The target is the mycothiol maleylpyruvate isomerase N-terminal domain-containing protein from bacteria.

Target sequence: MAVDYRGLVDDLEGEHRDLEQVLASLGPDDWERDSHAPGWKVRDQCAHLAYIDEVAAIGLRDVEAFKQSMAEQDGLKYLERNRARSHEDLLNWWREASSGLIRDARPVDPKARLPWYGPDMSASSYITARLMETWSHGLDIVDVVPAERPDTDRIRHVCMIGVQTRKFSYINRGLEPNDEPVFLDLTLPSGAHWTNGAPDAPSRITGPASHFCRVAAQRRHLADTALVVEGEAAQSWMDIAQTFAGPPGQGRKPGQFPGENEGDPS

Starting binder sequence: MSEEKLEELESILEFLAFLFFDFILEMEMPYAKENPDDPDFLKEDFKEMLEHFQKVYQLLKESFKEEFDKLKEE

Predicted starting complex, target first:
Amino acid sequence: MAVDYRGLVDDLEGEHRDLEQVLASLGPDDWERDSHAPGWKVRDQCAHLAYIDEVAAIGLRDVEAFKQSMAEQDGLKYLERNRARSHEDLLNWWREASSGLIRDARPVDPKARLPWYGPDMSASSYITARLMETWSHGLDIVDVVPAERPDTDRIRHVCMIGVQTRKFSYINRGLEPNDEPVFLDLTLPSGAHWTNGAPDAPSRITGPASHFCRVAAQRRHLADTALVVEGEAAQSWMDIAQTFAGPPGQGRKPGQFPGENEGDPS
Amino acid sequence: MSEEKLEELESILEFLAFLFFDFILEMEMPYAKENPDDPDFLKEDFKEMLEHFQKVYQLLKESFKEEFDKLKEE
Repeated sequence: MAVDYRGLVDDLEGEHRDLEQVLASLGPDDWERDSHAPGWKVRDQCAHLAYIDEVAAIGLRDVEAFKQSMAEQDGLKYLERNRARSHEDLLNWWREASSGLIRDARPVDPKARLPWYGPDMSASSYITARLMETWSHGLDIVDVVPAERPDTDRIRHVCMIGVQTRKFSYINRGLEPNDEPVFLDLTLPSGAHWTNGAPDAPSRITGPASHFCRVAAQRRHLADTALVVEGEAAQSWMDIAQTFAGPPGQGRKPGQFPGENEGDPS
Repeated sequence: MSEEKLEELESILEFLAFLFFDFILEMEMPYAKENPDDPDFLKEDFKEMLEHFQKVYQLLKESFKEEFDKLKEE
């Protein structure tokens, strides 16, 4: 099945638009709140997204400029930009970076090989990664401020990343992958079903797609969700799921988000 | 189907490599805020994270090796 690159870029733009509404609604004190990511304030979440969107946009449009940006990057450059800006300037930086990323992404061949800090990548992988990160860091903001960001069916992209990173999640912890089939039957925000795997698999995960994505991104503990997990393979996976590259994450604690586990049969 | 599976496996590896850099920045920002004068703060953390990622990346490639070899023979 061919990748719908235009639709993927449109979905990233939609995710940007919804996050912009959240950020534009915040008062000065909200920007200084600690997020649930240790050491990260709301302002730090926004600055991170702005910076990576800026770097990704360079990679989309100009290989030589990307290489120059790598040579100029040092460990304090990111912090100096964040420290030097008012929350209003920081929001405007993010607006410019996110809109620039969309502009630079639209004319690109989805299979173009783009530079990054490792192997070259497809444009589709670039945009998919930015969509998941915009959603995930956006959730870190929304979880600590008095604002709402309803999920949309765009999270189906995060569902697929959760599936694709299943084997990585085990290997990252030094575990033997449990590759027994698991059927996913998740309900997207529109009410549409998103399914993956063989329907007759002995293990399954059912429930809100938004909850599956939060567990996979380690933004919720499974006990704080309405997911129904059946079978040892599904439970094993949900205990260690991780959609980001890096050492094993600590995730969130059970009970940290009470009341979100509606429909728990226990 | 064989070619689509190979592209899927390659995309997974590319995606993880992309997010490795994103993760390095996530780890370094708190440290740099607490240690603004440390000229080597990236050196030690970066070595440990790079070694971890290289090990995991290699194990993941080996785990997919049988699938890649089967697809090439089909």

Every structure and every change in binding described here comes from computation, not from measurement.

Step 1 makes two edits to the binder, D22→E in the first helix and F41→Y in a loop, and predicted binding is essentially unchanged. One lengthens an acidic side chain and the other adds a hydroxyl to a ring. The binder cannot be placed reliably on the target before or after, and the starting sequence remains the working design.

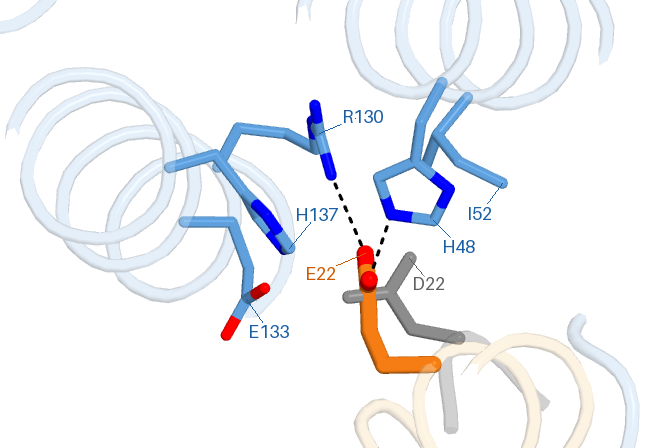
D22→E is shown with target H48, R130, E133 and H137, with the old side chain in gray, the new one in orange and the target's residues in blue. Here and below, any dashes link polar atoms that lie close in one sampled model; the text counts only contacts that most of the models share.

Step 2, F21→G, also leaves predicted binding about where it was. This removes an aromatic side chain from the first helix, but with the binding position still uncertain, we learn little about the ring's value. The edit is not kept.

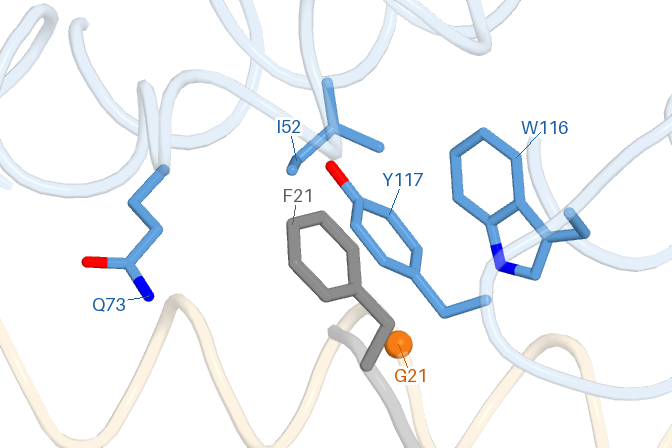
F21→G is shown with target I52, W116 and Y117.

Step 3 pairs E8→D with F20→L, with no real change in predicted binding. Both first-helix edits shrink a side chain while keeping its acidic or hydrophobic character. The placement stays unresolved, and neither is retained.

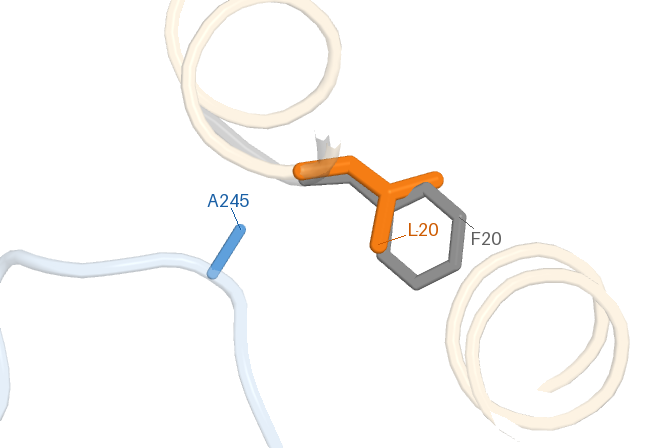
F20→L is shown beside target A245.

With E4→Q in step 4, predicted binding holds level. A negative charge disappears near the binder's N terminus, but there are still no dependable contacts to interpret, so E4 stays.

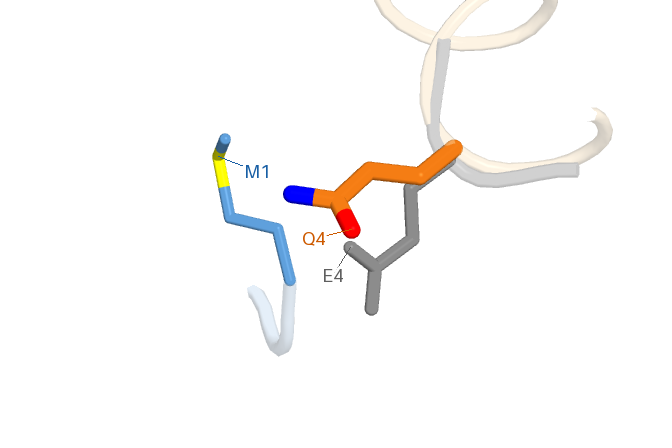
E4→Q is shown beside target M1.

Step 5 combines A32→I in the first helix with F46→L in the second, and predicted binding barely moves. Adding hydrophobic bulk at one site and trimming it at another leaves the placement uncertain. Both edits are dropped.

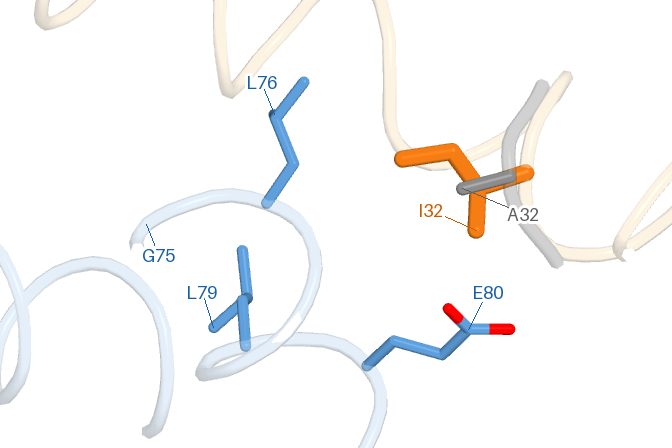
A32→I is shown with target G75, L76, L79 and E80.

Step 6 introduces L16→M and E26→Y into the first helix, and predicted binding is again about the same. This variant does settle into a defined position. M16 rests against target T165, F168 and A245. Y26 lies against target A37, W40, H48 and H137, with a hydrogen bond to Q45 and a backbone hydrogen bond to W40. These plausible contacts bring no predicted gain, so the working design is still the starting sequence.

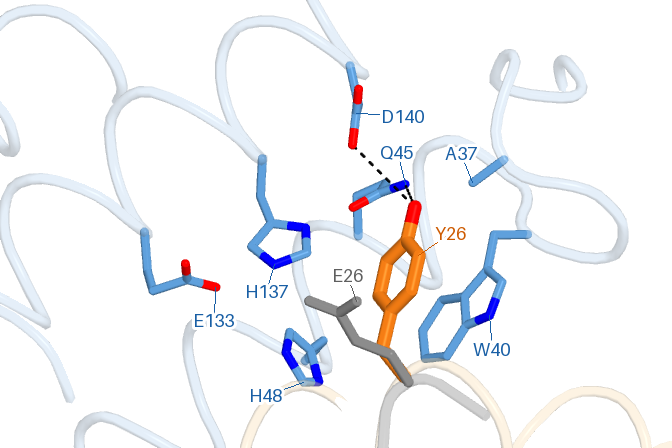
E26→Y is shown with target A37, W40, Q45, H48 and H137.

Step 7 makes the first-helix edit M29→T, and predicted binding is improved. The methionine version has no reliable placement, whereas T29 sits against target W40 and hydrogen-bonds to target R83. Threonine offers a methyl group and a hydroxyl on a short side chain, which probably suits a spot that is partly aromatic and partly polar. T29 enters the working design, whose contacts can now be read.

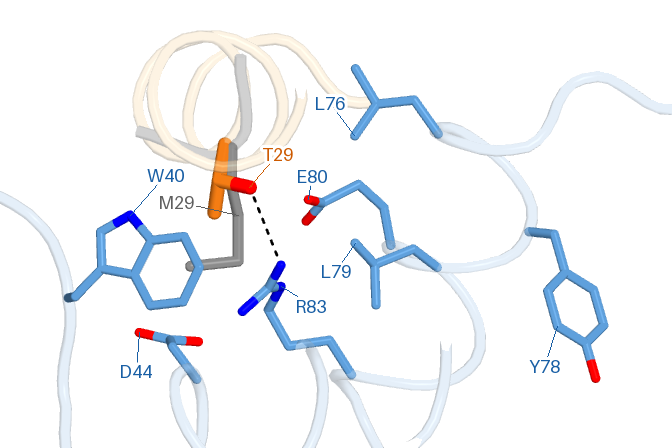
M29→T is shown with target W40, D44, L79 and R83.

In step 8, F18→I reduces predicted binding. F18, in the first helix, nestles among target I52, W116, M121, Y126, A129 and R130, and makes a backbone hydrogen bond with W116. With isoleucine, the binder loses its defined position. A smaller, branched side chain probably cannot fill the space as the flat ring does, so F18 stays.

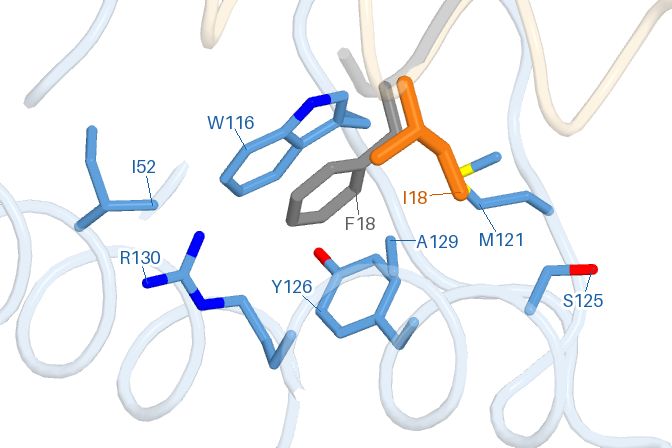
F18→I is shown with target I52, W116, M121, Y126, A129 and R130.

Step 9 tries E7→K with F18→L, and predicted binding is sharply reduced. E7 only grazes target K111, though a lysine here would bring like charges together. Leucine, like isoleucine, takes the ring out of the pocket around position 18. The placement becomes uncertain, and either edit or both could be responsible. Neither is kept.

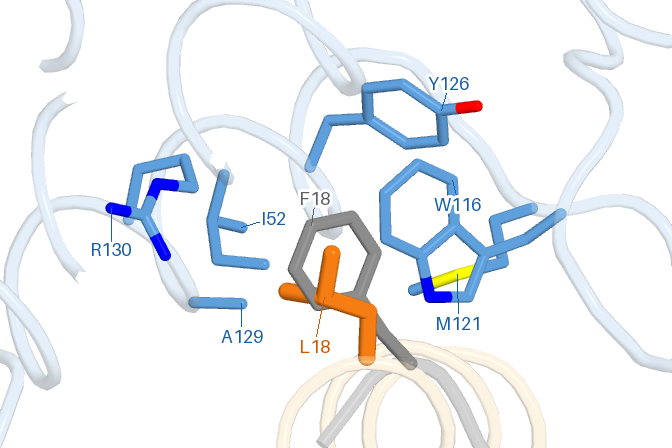
F18→L is shown with target I52, W116, M121, Y126, A129 and R130.

A17→M and L59→F, in step 10, greatly reduce predicted binding. A17 in the first helix rests on target P119, and L59 in the second rests on target I171. Both replacements are bulkier, and the variant has no dependable placement. Crowding is a reasonable guess, though we cannot tell at which site, and both edits are discarded.

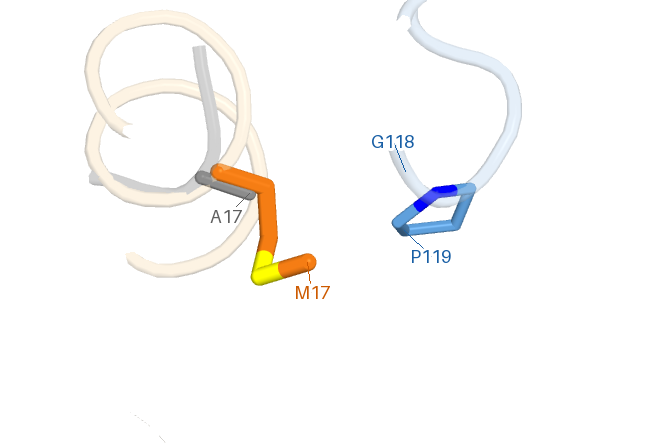
A17→M is shown beside target G118 and P119.

Step 11 is D22→R, and predicted binding falls steeply. D22 forms a salt bridge with target R130 and a hydrogen bond to target H48, while lying close to the like-charged target E133. Arginine might seem a good partner for E133, yet the defined position is lost. It probably sets a bulky positive group against R130 at the cost of the salt bridge. D22 is retained.

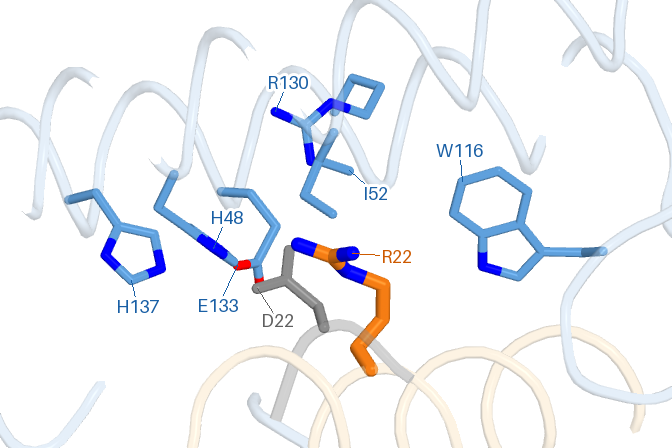
D22→R is shown with target H48, R130, E133 and H137.

Step 12, F18→R, likewise brings a large reduction in predicted binding, and the binder can no longer be placed with confidence. Arginine would put a charge into a mostly hydrophobic pocket bordered by target R130. Together with the isoleucine and leucine variants, this suggests that the pocket favors a broad, uncharged ring. F18 stays.

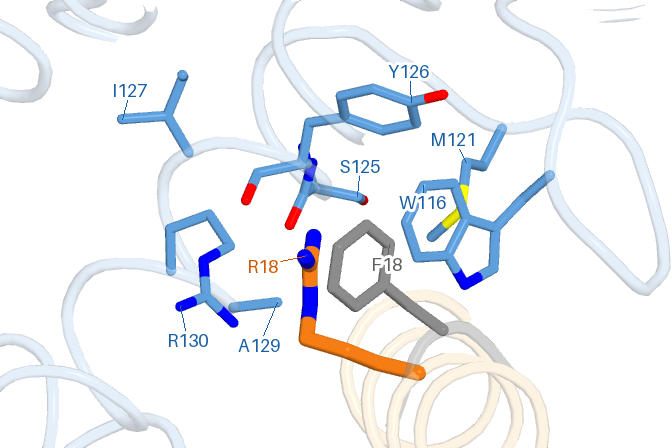
F18→R, laid onto the earlier design's pose, is shown with target W116, M121, Y126, A129 and R130.

In step 13, L19→T greatly improves predicted binding. L19, in the first helix, presses on target M132 and E133. T19 instead touches target F244 and hydrogen-bonds to the backbone of target A245. Elsewhere, binder F20 gains contact with target A245, binder E7 forms a salt bridge with target K111, and binder E14 hydrogen-bonds to target S122. The likely lesson is that a small polar residue can engage this loop's backbone, which leucine's side chain cannot do, and may let the whole helix seat better. T19 joins T29 in the working design.

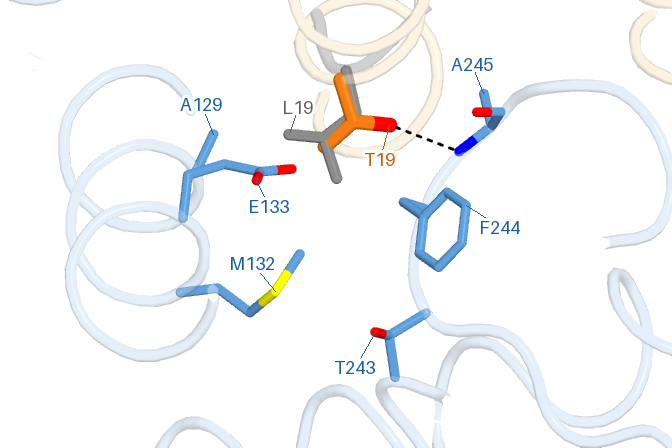
L19→T is shown with target M132, E133, F244 and A245.

Step 14 combines F21→G with L25→A, and predicted binding is reduced. F21 covers target I52, W116 and Y117, while L25 lies against target Y51 and I52. Their small replacements hardly reach the surface, and binder L16 also loses contact with target A245. Lost hydrophobic packing is the probable cause, although the two edits cannot be separated. The neutral result for F21→G in step 2 came in a binder without a defined position, so it need not apply here. Both original residues stay.

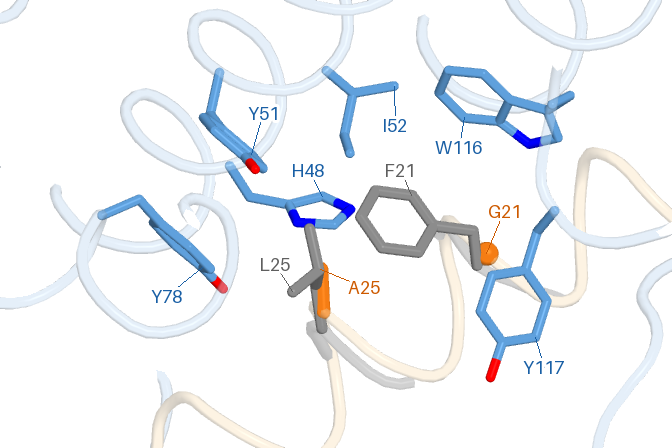
F21→G and L25→A are shown with target Y51, I52, W116 and Y117.

Step 15 makes A32→T, which lowers predicted binding. A32 sits against target E80, whereas threonine only brushes target E80 and L76. Binder E8 gains a hydrogen bond to target Q164, with no net benefit. The contacts do not clearly explain the loss, and A32 is kept.

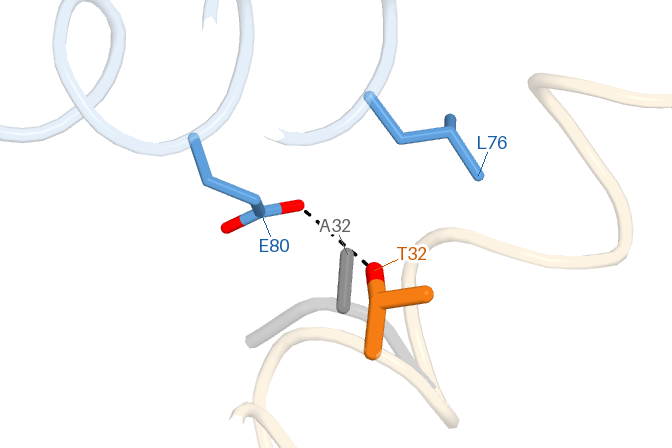
A32→T is shown with target L76 and E80.

With F15→I in step 16, predicted binding is reduced. F15, in the first helix, spans target T128, A129, M132, I161 and T165. Isoleucine keeps T128 and A129 and adds S125, but no longer reaches the others. Binder S11 and E14 gain contacts with target S125, and binder I12 with target T165, while binder L16 and F64 lose target A245 and K167, respectively. The helix appears to shift without making up for the ring's reach, so F15 stays.

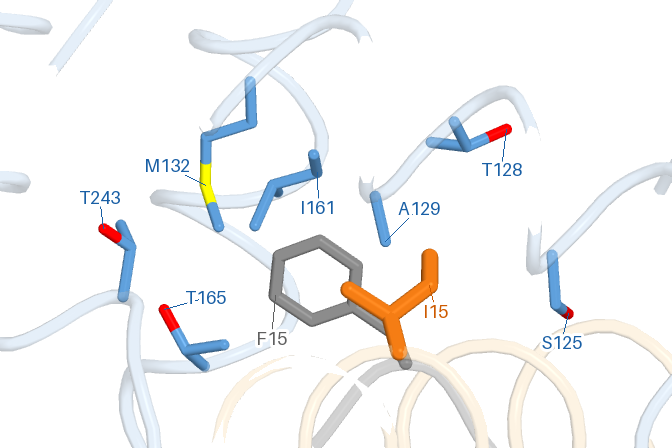
F15→I is shown with target S125, T128, A129, M132, I161 and T165.

Step 17, T29→K, reduces predicted binding by a large margin. In the working design, T29 now touches target W40, D44 and R83. Lysine keeps these neighbors and adds a salt bridge with D44, but it also brings its positive charge close to R83, and binder F64 loses contact with target K167. A new salt bridge is thus no guarantee of a gain. Since both methionine and lysine fare worse than threonine, the site probably prefers a short side chain, with repulsion an added cost for lysine. T29 stays.

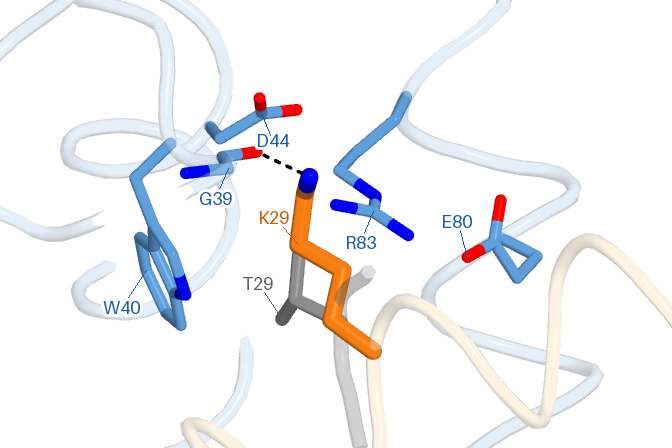
T29→K is shown with target W40, D44 and R83.

Step 18 pairs P30→R with K33→N, and predicted binding is improved. P30 only skims target P38, G39 and W40, while R30 lies against P38. K33 forms a salt bridge with target D44 and touches target R83, whereas N33 hydrogen-bonds to D44 and to the backbone of target G39. Binder T29 also gains contact with target L79. Replacing proline may ease the first helix, and asparagine may suit the loop without placing a positive charge near R83, but neither edit can be credited alone. Both are carried forward.

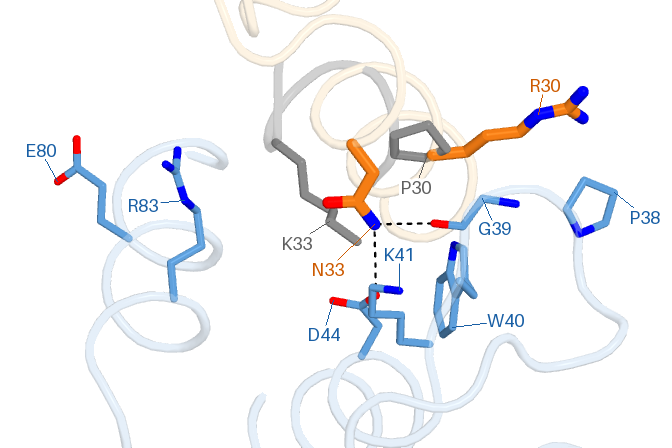
P30→R and K33→N are shown with target P38, G39, W40, D44 and R83.

The working design now carries L19→T, M29→T, P30→R and K33→N. It is the best of the series, with a confidently modelled interface and predicted binding greatly improved over the start.

Final binder sequence: MSEEKLEELESILEFLAFTFFDFILEMETRYANENPDDPDFLKEDFKEMLEHFQKVYQLLKESFKEEFDKLKEE

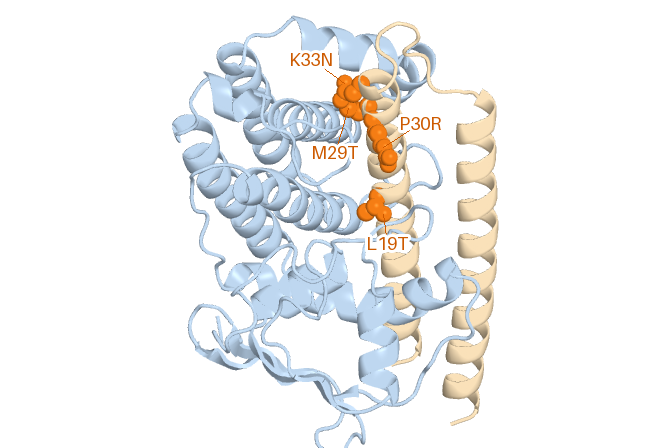
The whole final complex is shown with the target in pale blue, the binder in pale orange and the side chains that differ from the start as orange spheres.

For this target, the predictions favor a first helix with a hydrophobic core of contacts. Binder F18 fills the pocket around target W116, M121 and Y126, and binder F15 reaches target M132, I161 and T165. Both do best as phenylalanine among the residues tried. Binder F21 and L25, judged as a pair, supply useful bulk over target Y51, I52, W116 and Y117.

Around that core, the predictions favor short polar side chains: D22 facing target R130, H48 and H137, T19 at the backbone of target A245, and T29 against target W40. N33 at target G39 and D44 fits the same pattern, though it is tested only together with R30.

The second helix adds contacts that are less well tested. Binder V56, L59 and L60 cover the patch around target F168 and I171, while binder H52 hydrogen-bonds to target N172 and binder E67 pairs with target K167.

The predictions argue against positive charges at positions 18, 22 and 29, all near target arginines, even where an acidic partner is within reach. They also disfavor trimming the central hydrophobic side chains, replacing A32 with threonine, and enlarging positions 17 and 59 together.